# Nanobody mutations against the GGDEF domain of VdcA

A glutamate, the second in the signature GGEEF motif, sat on a strand within the site studied here, among loops and helices bearing both charged and aromatic side chains. The target was the GGDEF domain of the diguanylate cyclase VdcA from Vibrio cholerae serotype O1.

Target sequence: QQVSLIMLDIDHFKALNDNYGHLFGDQIIRAIAKRLQSLCRDGVTAYRYGGEEFALIAPHKSLRIARQFAESVRRSIEKLTVKDRRSGQSVGSITASFGVVEKIEGDSLESLIGRADGLLYEAKNLGRNRVMPL

Starting nanobody: DVQLVESGGGLVQPGGSLRLSCAASGFTFSLARMGWFRQAPGKEREFIGAIRTSLSYAFYAVSVKGRFTISRDNSKNTLYLQMNSLRPEDTAVYYCAAISGPGSGLDNWAYWGQGTLVTVSS

All structures were predicted, and every outcome came from comparing computed interface scores, with nothing measured. Numbering runs sequentially along each chain and follows no antibody scheme.

In the starting model, which served as the first lead, binder R33 in CDR1 and R52 in CDR2 formed salt bridges with that glutamate, target E53. CDR2 lay along the target helix running from E110, framework F47 rested on target Y121, and CDR3 reached from target K14 to R128.

## Step 1: S104H

S104H in CDR3 left predicted binding about the same. Histidine only grazed target E52, as serine had. Elsewhere, binder R52 gained packing on target I113 and binder N108 lost it on target K14. The larger side chain found no new partner, and serine stayed.

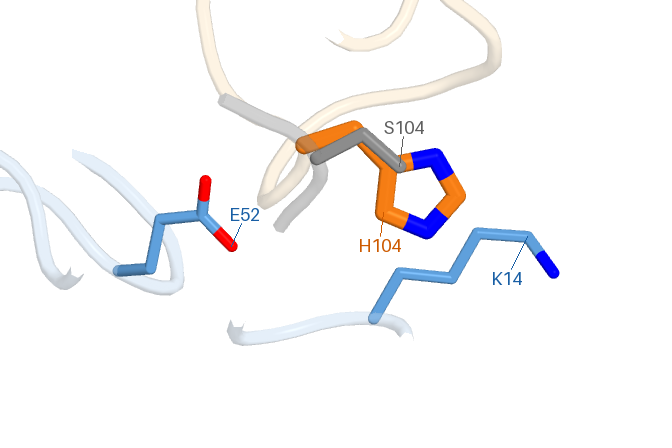
S104H near target K14 and E52, with the old side chain in gray, the new one in orange and target residues in blue. The close-ups each come from a single predicted structure, whose polar contacts are dashed; the discussion ignores those that don't recur across predictions.

## Step 2: R33K, S100G, G103F

With R33K in CDR1 and S100G and G103F in CDR3, the design ranked level with the current lead. Lysine preserved the salt bridge to target E53, and position 100 made no lasting contact either way. Phenylalanine packed against target F13 and G51, which glycine had only brushed. Binder L106 shifted from target Y121 to D117, while binder W109 picked up Y121. The added packing brought no net benefit, and the set was dropped.

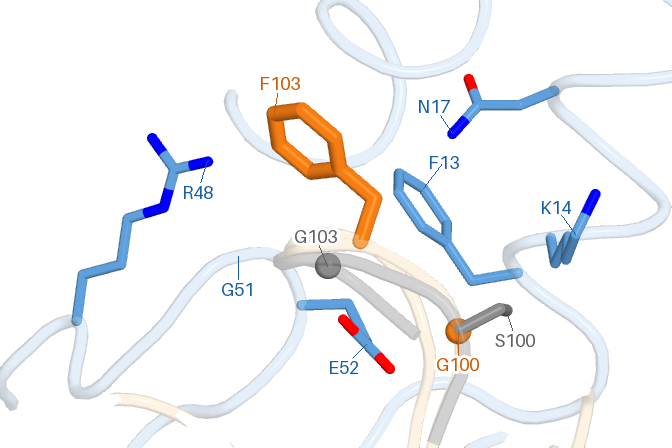
G103F and S100G with target F13, K14, N17, R48, G51 and E52.

## Step 3: R33Y, S56G, G103D

R33Y, S56G and G103D, one in each CDR, produced neither a predicted gain nor a loss. Tyrosine traded the salt bridge with target E53 for packing and a hydrogen bond to D117, and glycine gave up the hydrogen bonds to target E110. Aspartate lay against target F13 and hydrogen-bonded to N17, H22 and the K14 backbone. These changes may have offset each other, and none was kept.

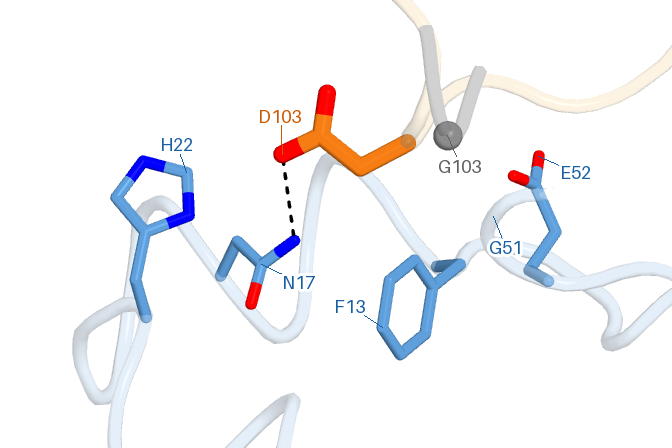
G103D with target F13, N17, H22, G51 and E52.

## Step 4: T53P, L55F, L106A

T53P and L55F in CDR2, with L106A in CDR3, made a poorer predicted binder. Binder position 53 stayed off the interface, and phenylalanine covered target E110 and I113 as leucine had. Alanine made a backbone hydrogen bond to target D9 but lost the packing on L120 and Y121. That loss of nonpolar contact was a plausible cause, though the mutations were not separated. The current lead stood.

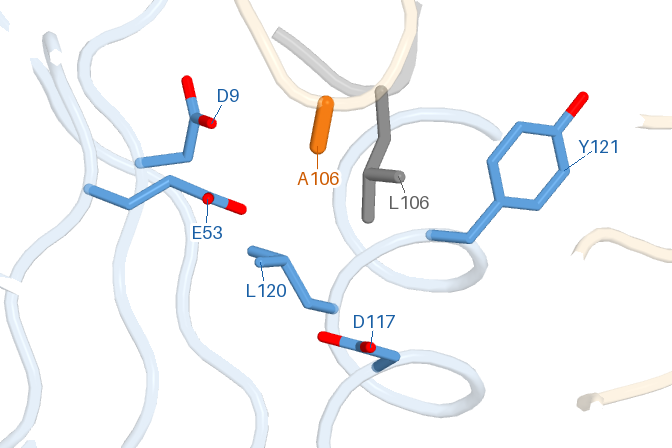
L106A with target D9, E53, D117, L120 and Y121.

## Step 5: S56K

S56K in CDR2 was predicted to weaken binding slightly. The backbone hydrogen bond to target E110 survived, but serine's side-chain bond gave way to simple packing, with no salt bridge despite the opposite charges. A long, flexible lysine may have fitted this spot less well than a small residue, although contacts also shifted in CDR3. Serine was retained.

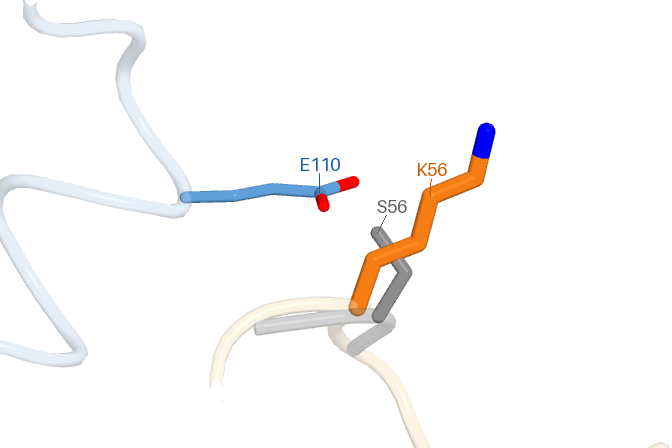
S56K beside target E110.

## Step 6: Y57T

Y57T in CDR2 ranked far worse and was discarded. Tyrosine had lain across target E110, S111 and G114, and with threonine the nanobody could no longer be placed reliably. A glycine leaves a flat patch on a helix, which a broad aromatic ring probably covered far better than a short, branched side chain could.

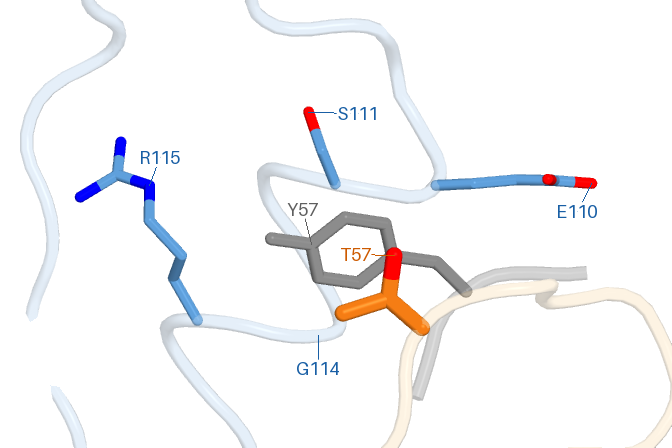
Y57T with target E110, S111, G114 and R115.

## Step 7: G103T, G105H, W109I

The CDR3 mutations G103T, G105H and W109I brought a large predicted loss. In the current lead, the G105 backbone hydrogen-bonded to target E52, while binder G103 and W109 made only glancing contacts. The mutant's placement was too uncertain to interpret. Replacing glycines may have restricted the loop's shape, but no single mutation could be blamed, and all were dropped.

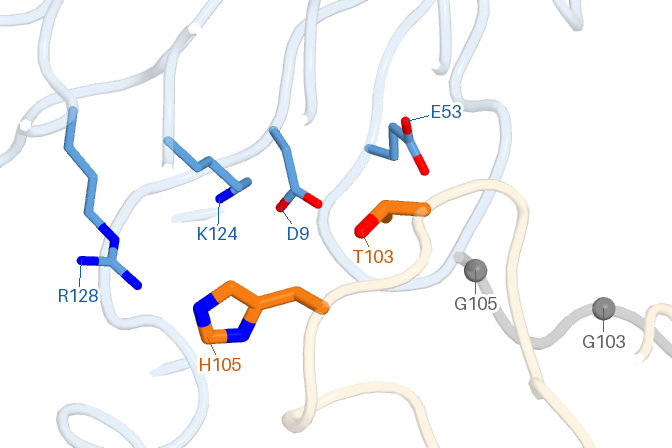
G103T and G105H with target D9, E53, K124 and R128, the old binder superimposed on the new pose.

## Step 8: P102E

P102E in CDR3 was predicted to strengthen binding and became the current lead. Neither proline nor glutamate touched the target consistently, so the contacts did not explain the gain. Removing proline's backbone constraint may have let the loop settle more comfortably.

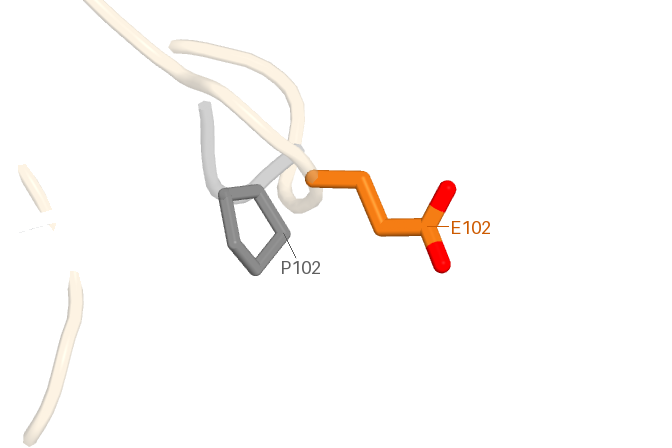
P102E, with no target residue near enough to draw.

## Step 9: A32G, R33K, G103F

Adding A32G and R33K in CDR1 and G103F in CDR3 gave a better predicted binder, and all three were carried forward. Position 32 remained off the interface, and lysine held the salt bridge to target E53. Where glycine had skimmed the surface, phenylalanine nestled against target F13, K14, N17 and H22. Binder R52 and L106 added packing on target I113 and K124 respectively, while binder F59 left target Y121.

A ring plausibly suited this partly aromatic patch. However, R33K and G103F had brought no gain in step 2, so the difference could have involved A32G, the inherited P102E or the retained S100.

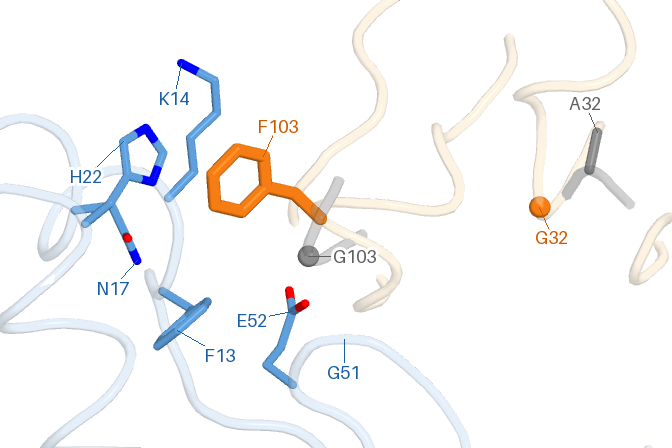
G103F and A32G with target F13, K14, N17, H22, G51 and E52.

## Step 10: F103Y, G105Y, N108K

The variant with F103Y, G105Y and N108K in CDR3 was far inferior by the score. Binder Y103 hydrogen-bonded to target H22 and D26 but left K14 and N17, which binder Y105 now contacted. Lysine at 108 exchanged a hydrogen bond to target E52 for packing on K14, another positive residue. Binder S104 also lost its hydrogen bonds to target G51 and E53. The new contacts apparently did not repay this rearrangement, and the current lead was kept.

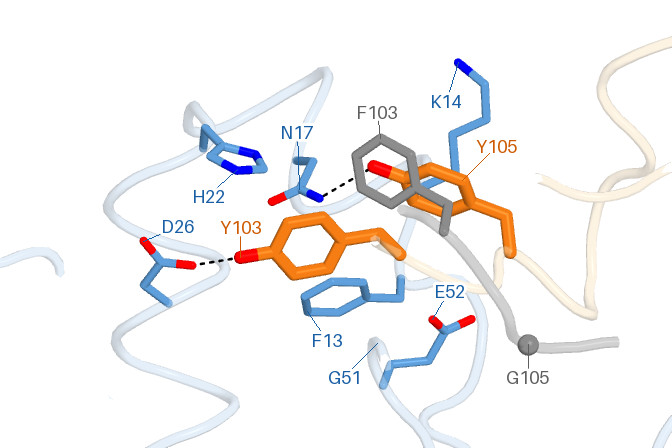
F103Y and G105Y with target F13, K14, N17, H22, D26, G51 and E52.

## Step 11: R52N, Y57N, L106H

R52N and Y57N in CDR2, together with L106H in CDR3, were predicted to weaken binding greatly. No dependable pose emerged, and the variant was rejected. It removed the arginine that bridged target E53 and D117, the ring over target G114 and the leucine against target L120, Y121 and K124. Step 6 suggested that losing the tyrosine alone might have sufficed.

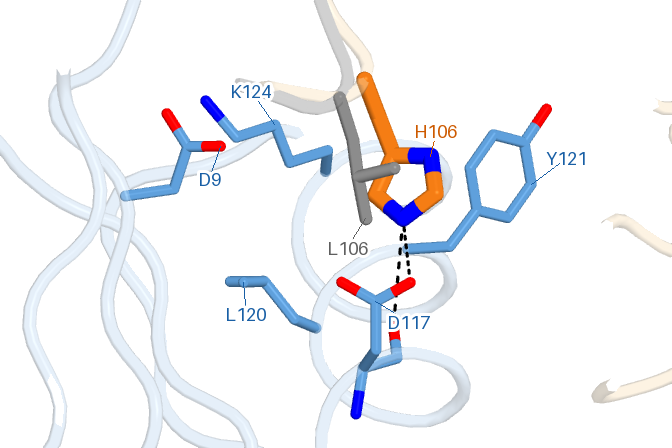
L106H with target D9, D117, L120, Y121 and K124.

## Step 12: G101Y, F103Q, D107K

With G101Y, F103Q and D107K in CDR3, the design ranked far worse and was set aside. Its position on the target was unresolved. Previously, binder G101 had grazed target G51, binder F103 had covered the target F13 patch, and binder D107 had formed salt bridges with target K124 and R128. Although that aspartate also lay near the target's acidic D9 and D11, reversing its charge may have cost more than it relieved. Its share of the loss was not isolated.

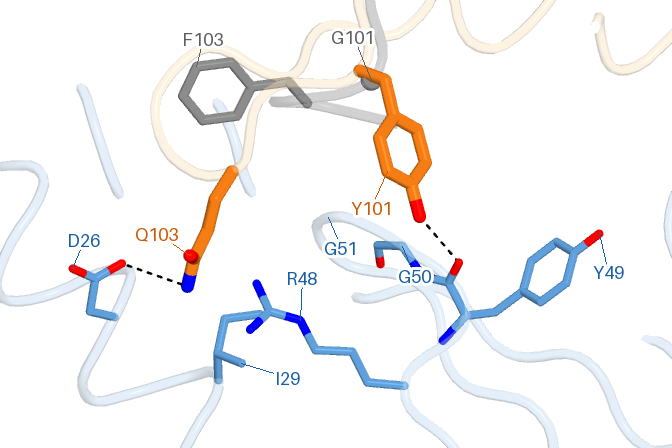
F103Q and G101Y with target D26, I29 and R48 through G51, the old binder overlaid on the new pose.

## Step 13: F29S

F29S in CDR1 made no appreciable difference to the ranking and was not adopted at this step. Neither side chain had a stable target contact. Elsewhere, binder E102 gained a hydrogen bond to target H22, and binder R52 lost its packing on target I113.

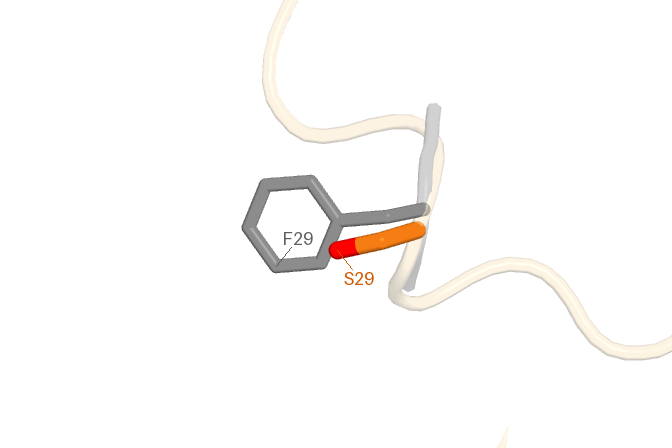
F29S, with no target residue within drawing range.

## Step 14: L106N

A large predicted loss followed L106N in CDR3. Asparagine kept the backbone hydrogen bond to target D9 and the contact with Y121, but lost L120 and K124. The two side chains are similar in size, so the likely problem was a polar amide in a place lined by a leucine, an aromatic ring and a lysine's hydrocarbon stem. That reading also fitted the loss accompanying L106A in step 4. Leucine stayed.

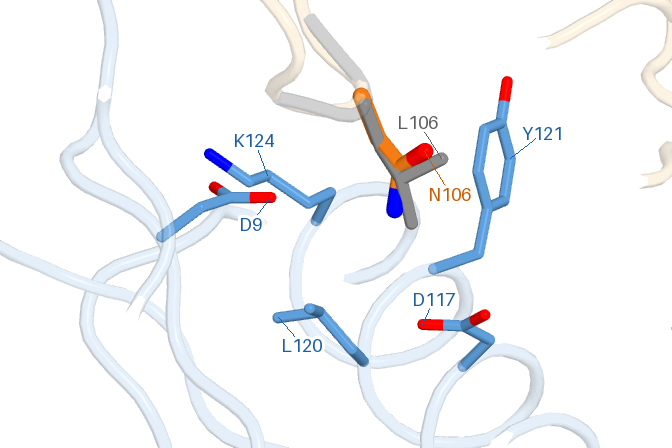
L106N with target D9, D117, L120, Y121 and K124.

## Step 15: F29S, G101L, A110G

F29S in CDR1, combined with G101L and A110G in CDR3, ranked slightly better and became the current lead. Binder positions 29 and 110 had no persistent target contact before or after, and leucine merely brushed target G51, as glycine had. The contacts offered no explanation for the small gain, and F29S alone had been neutral.

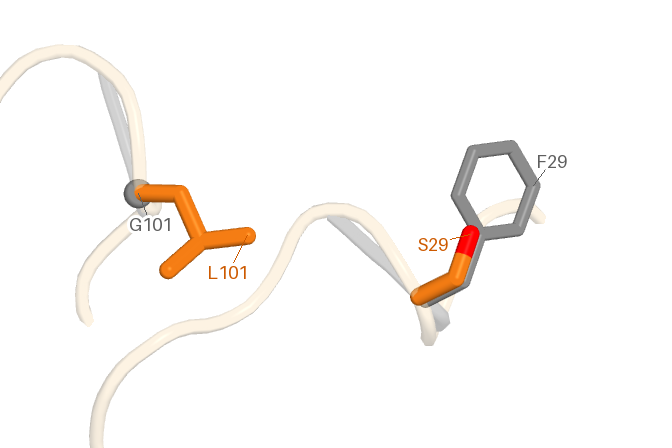
G101L and F29S, with no target residue close enough to show.

## Step 16: Y57Q, F103N, G105Y

Y57Q in CDR2, with F103N and G105Y in CDR3, yielded a much poorer predicted binder. The complex could not be modelled with confidence, and the current lead stood. Amides had replaced the rings covering target E110, S111, G114 and R115 on one side and F13, K14 and N17 on the other. Tyrosine had also replaced the glycine bonded to target E52. The result echoed earlier losses involving binder positions 57 and 105 without distinguishing between them.

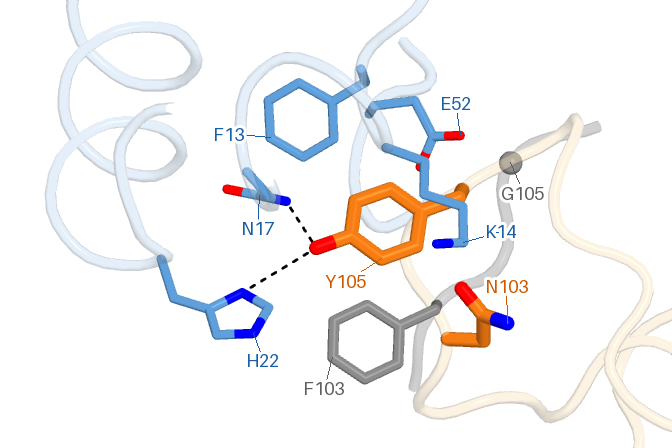
G105Y and F103N with target F13, K14, N17, H22 and E52, the old binder superimposed on the new pose.

## Step 17: L55F, F103G, S104T

L55F in CDR2, with F103G and S104T in CDR3, was slightly inferior by the score and was not kept. Phenylalanine at 55 retained the packing on target E110 and I113, and threonine reproduced serine's hydrogen bonds to target G51, E52 and E53. Glycine at 103 surrendered the contacts with target F13, K14 and N17. This was the likeliest source of the small loss, though binder L106 also slipped off target K124.

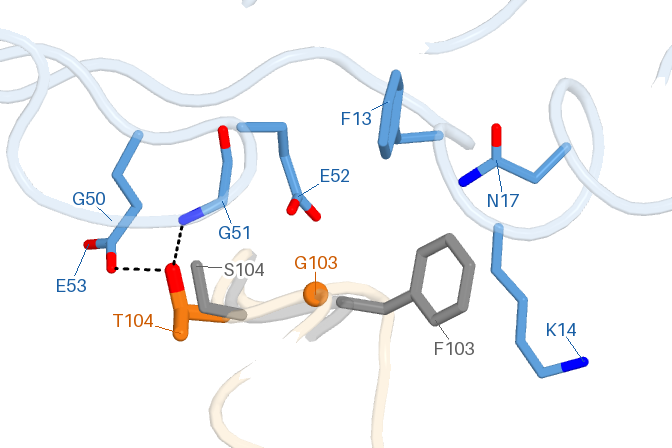
S104T and F103G with target F13, K14, N17 and G50 through E53.

## The final design

The best design was that of step 15, carrying F29S, A32G, R33K, G101L, P102E, G103F and A110G. It ranked far better than the start, and its interface was predicted with confidence.

Final nanobody: DVQLVESGGGLVQPGGSLRLSCAASGFTSSLGKMGWFRQAPGKEREFIGAIRTSLSYAFYAVSVKGRFTISRDNSKNTLYLQMNSLRPEDTAVYYCAAISLEFSGLDNWGYWGQGTLVTVSS

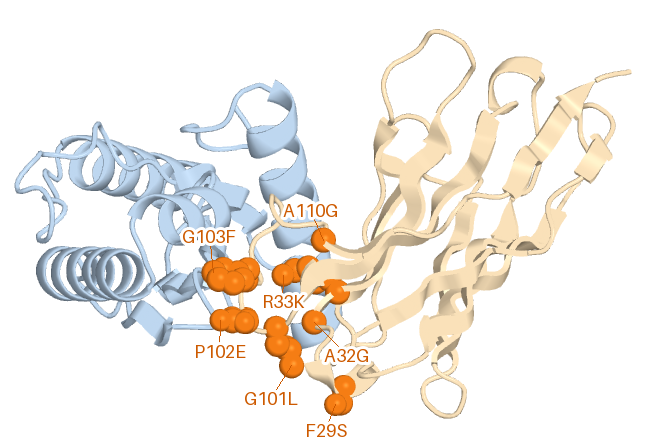
The whole final complex, with the target in pale blue, the binder in pale orange and side chains that differ from the start as orange spheres.

## What this target wants from a binder

The predictions most clearly favored tyrosine at binder position 57, over the target helix at G114, and hydrophobic leucine at 106, against target L120, Y121 and K124. A single polar replacement at either caused a large predicted loss. Phenylalanine at binder 103, on the patch around target F13, appeared to be a smaller, context-dependent advantage.

Around this packing, the best models matched the target's charges: binder K33 and R52 faced target E53, R52 also reached target D117, and binder D107 faced target K124 and R128. None was tested alone, and the charge at 33 was dispensable in one combination. Small residues supplied hydrogen bonds, from binder S56 to target E110 and from binder S104 and G105 to the target's G51 to E53 stretch. Away from direct contact, glutamate was favored over proline at binder 102.

The predictions argued against losing the ring at binder 57, making 106 polar and, more mildly, putting lysine at 56. Bulk at 105 and charge reversal at 107 also looked best avoided, although both were tried only alongside other mutations.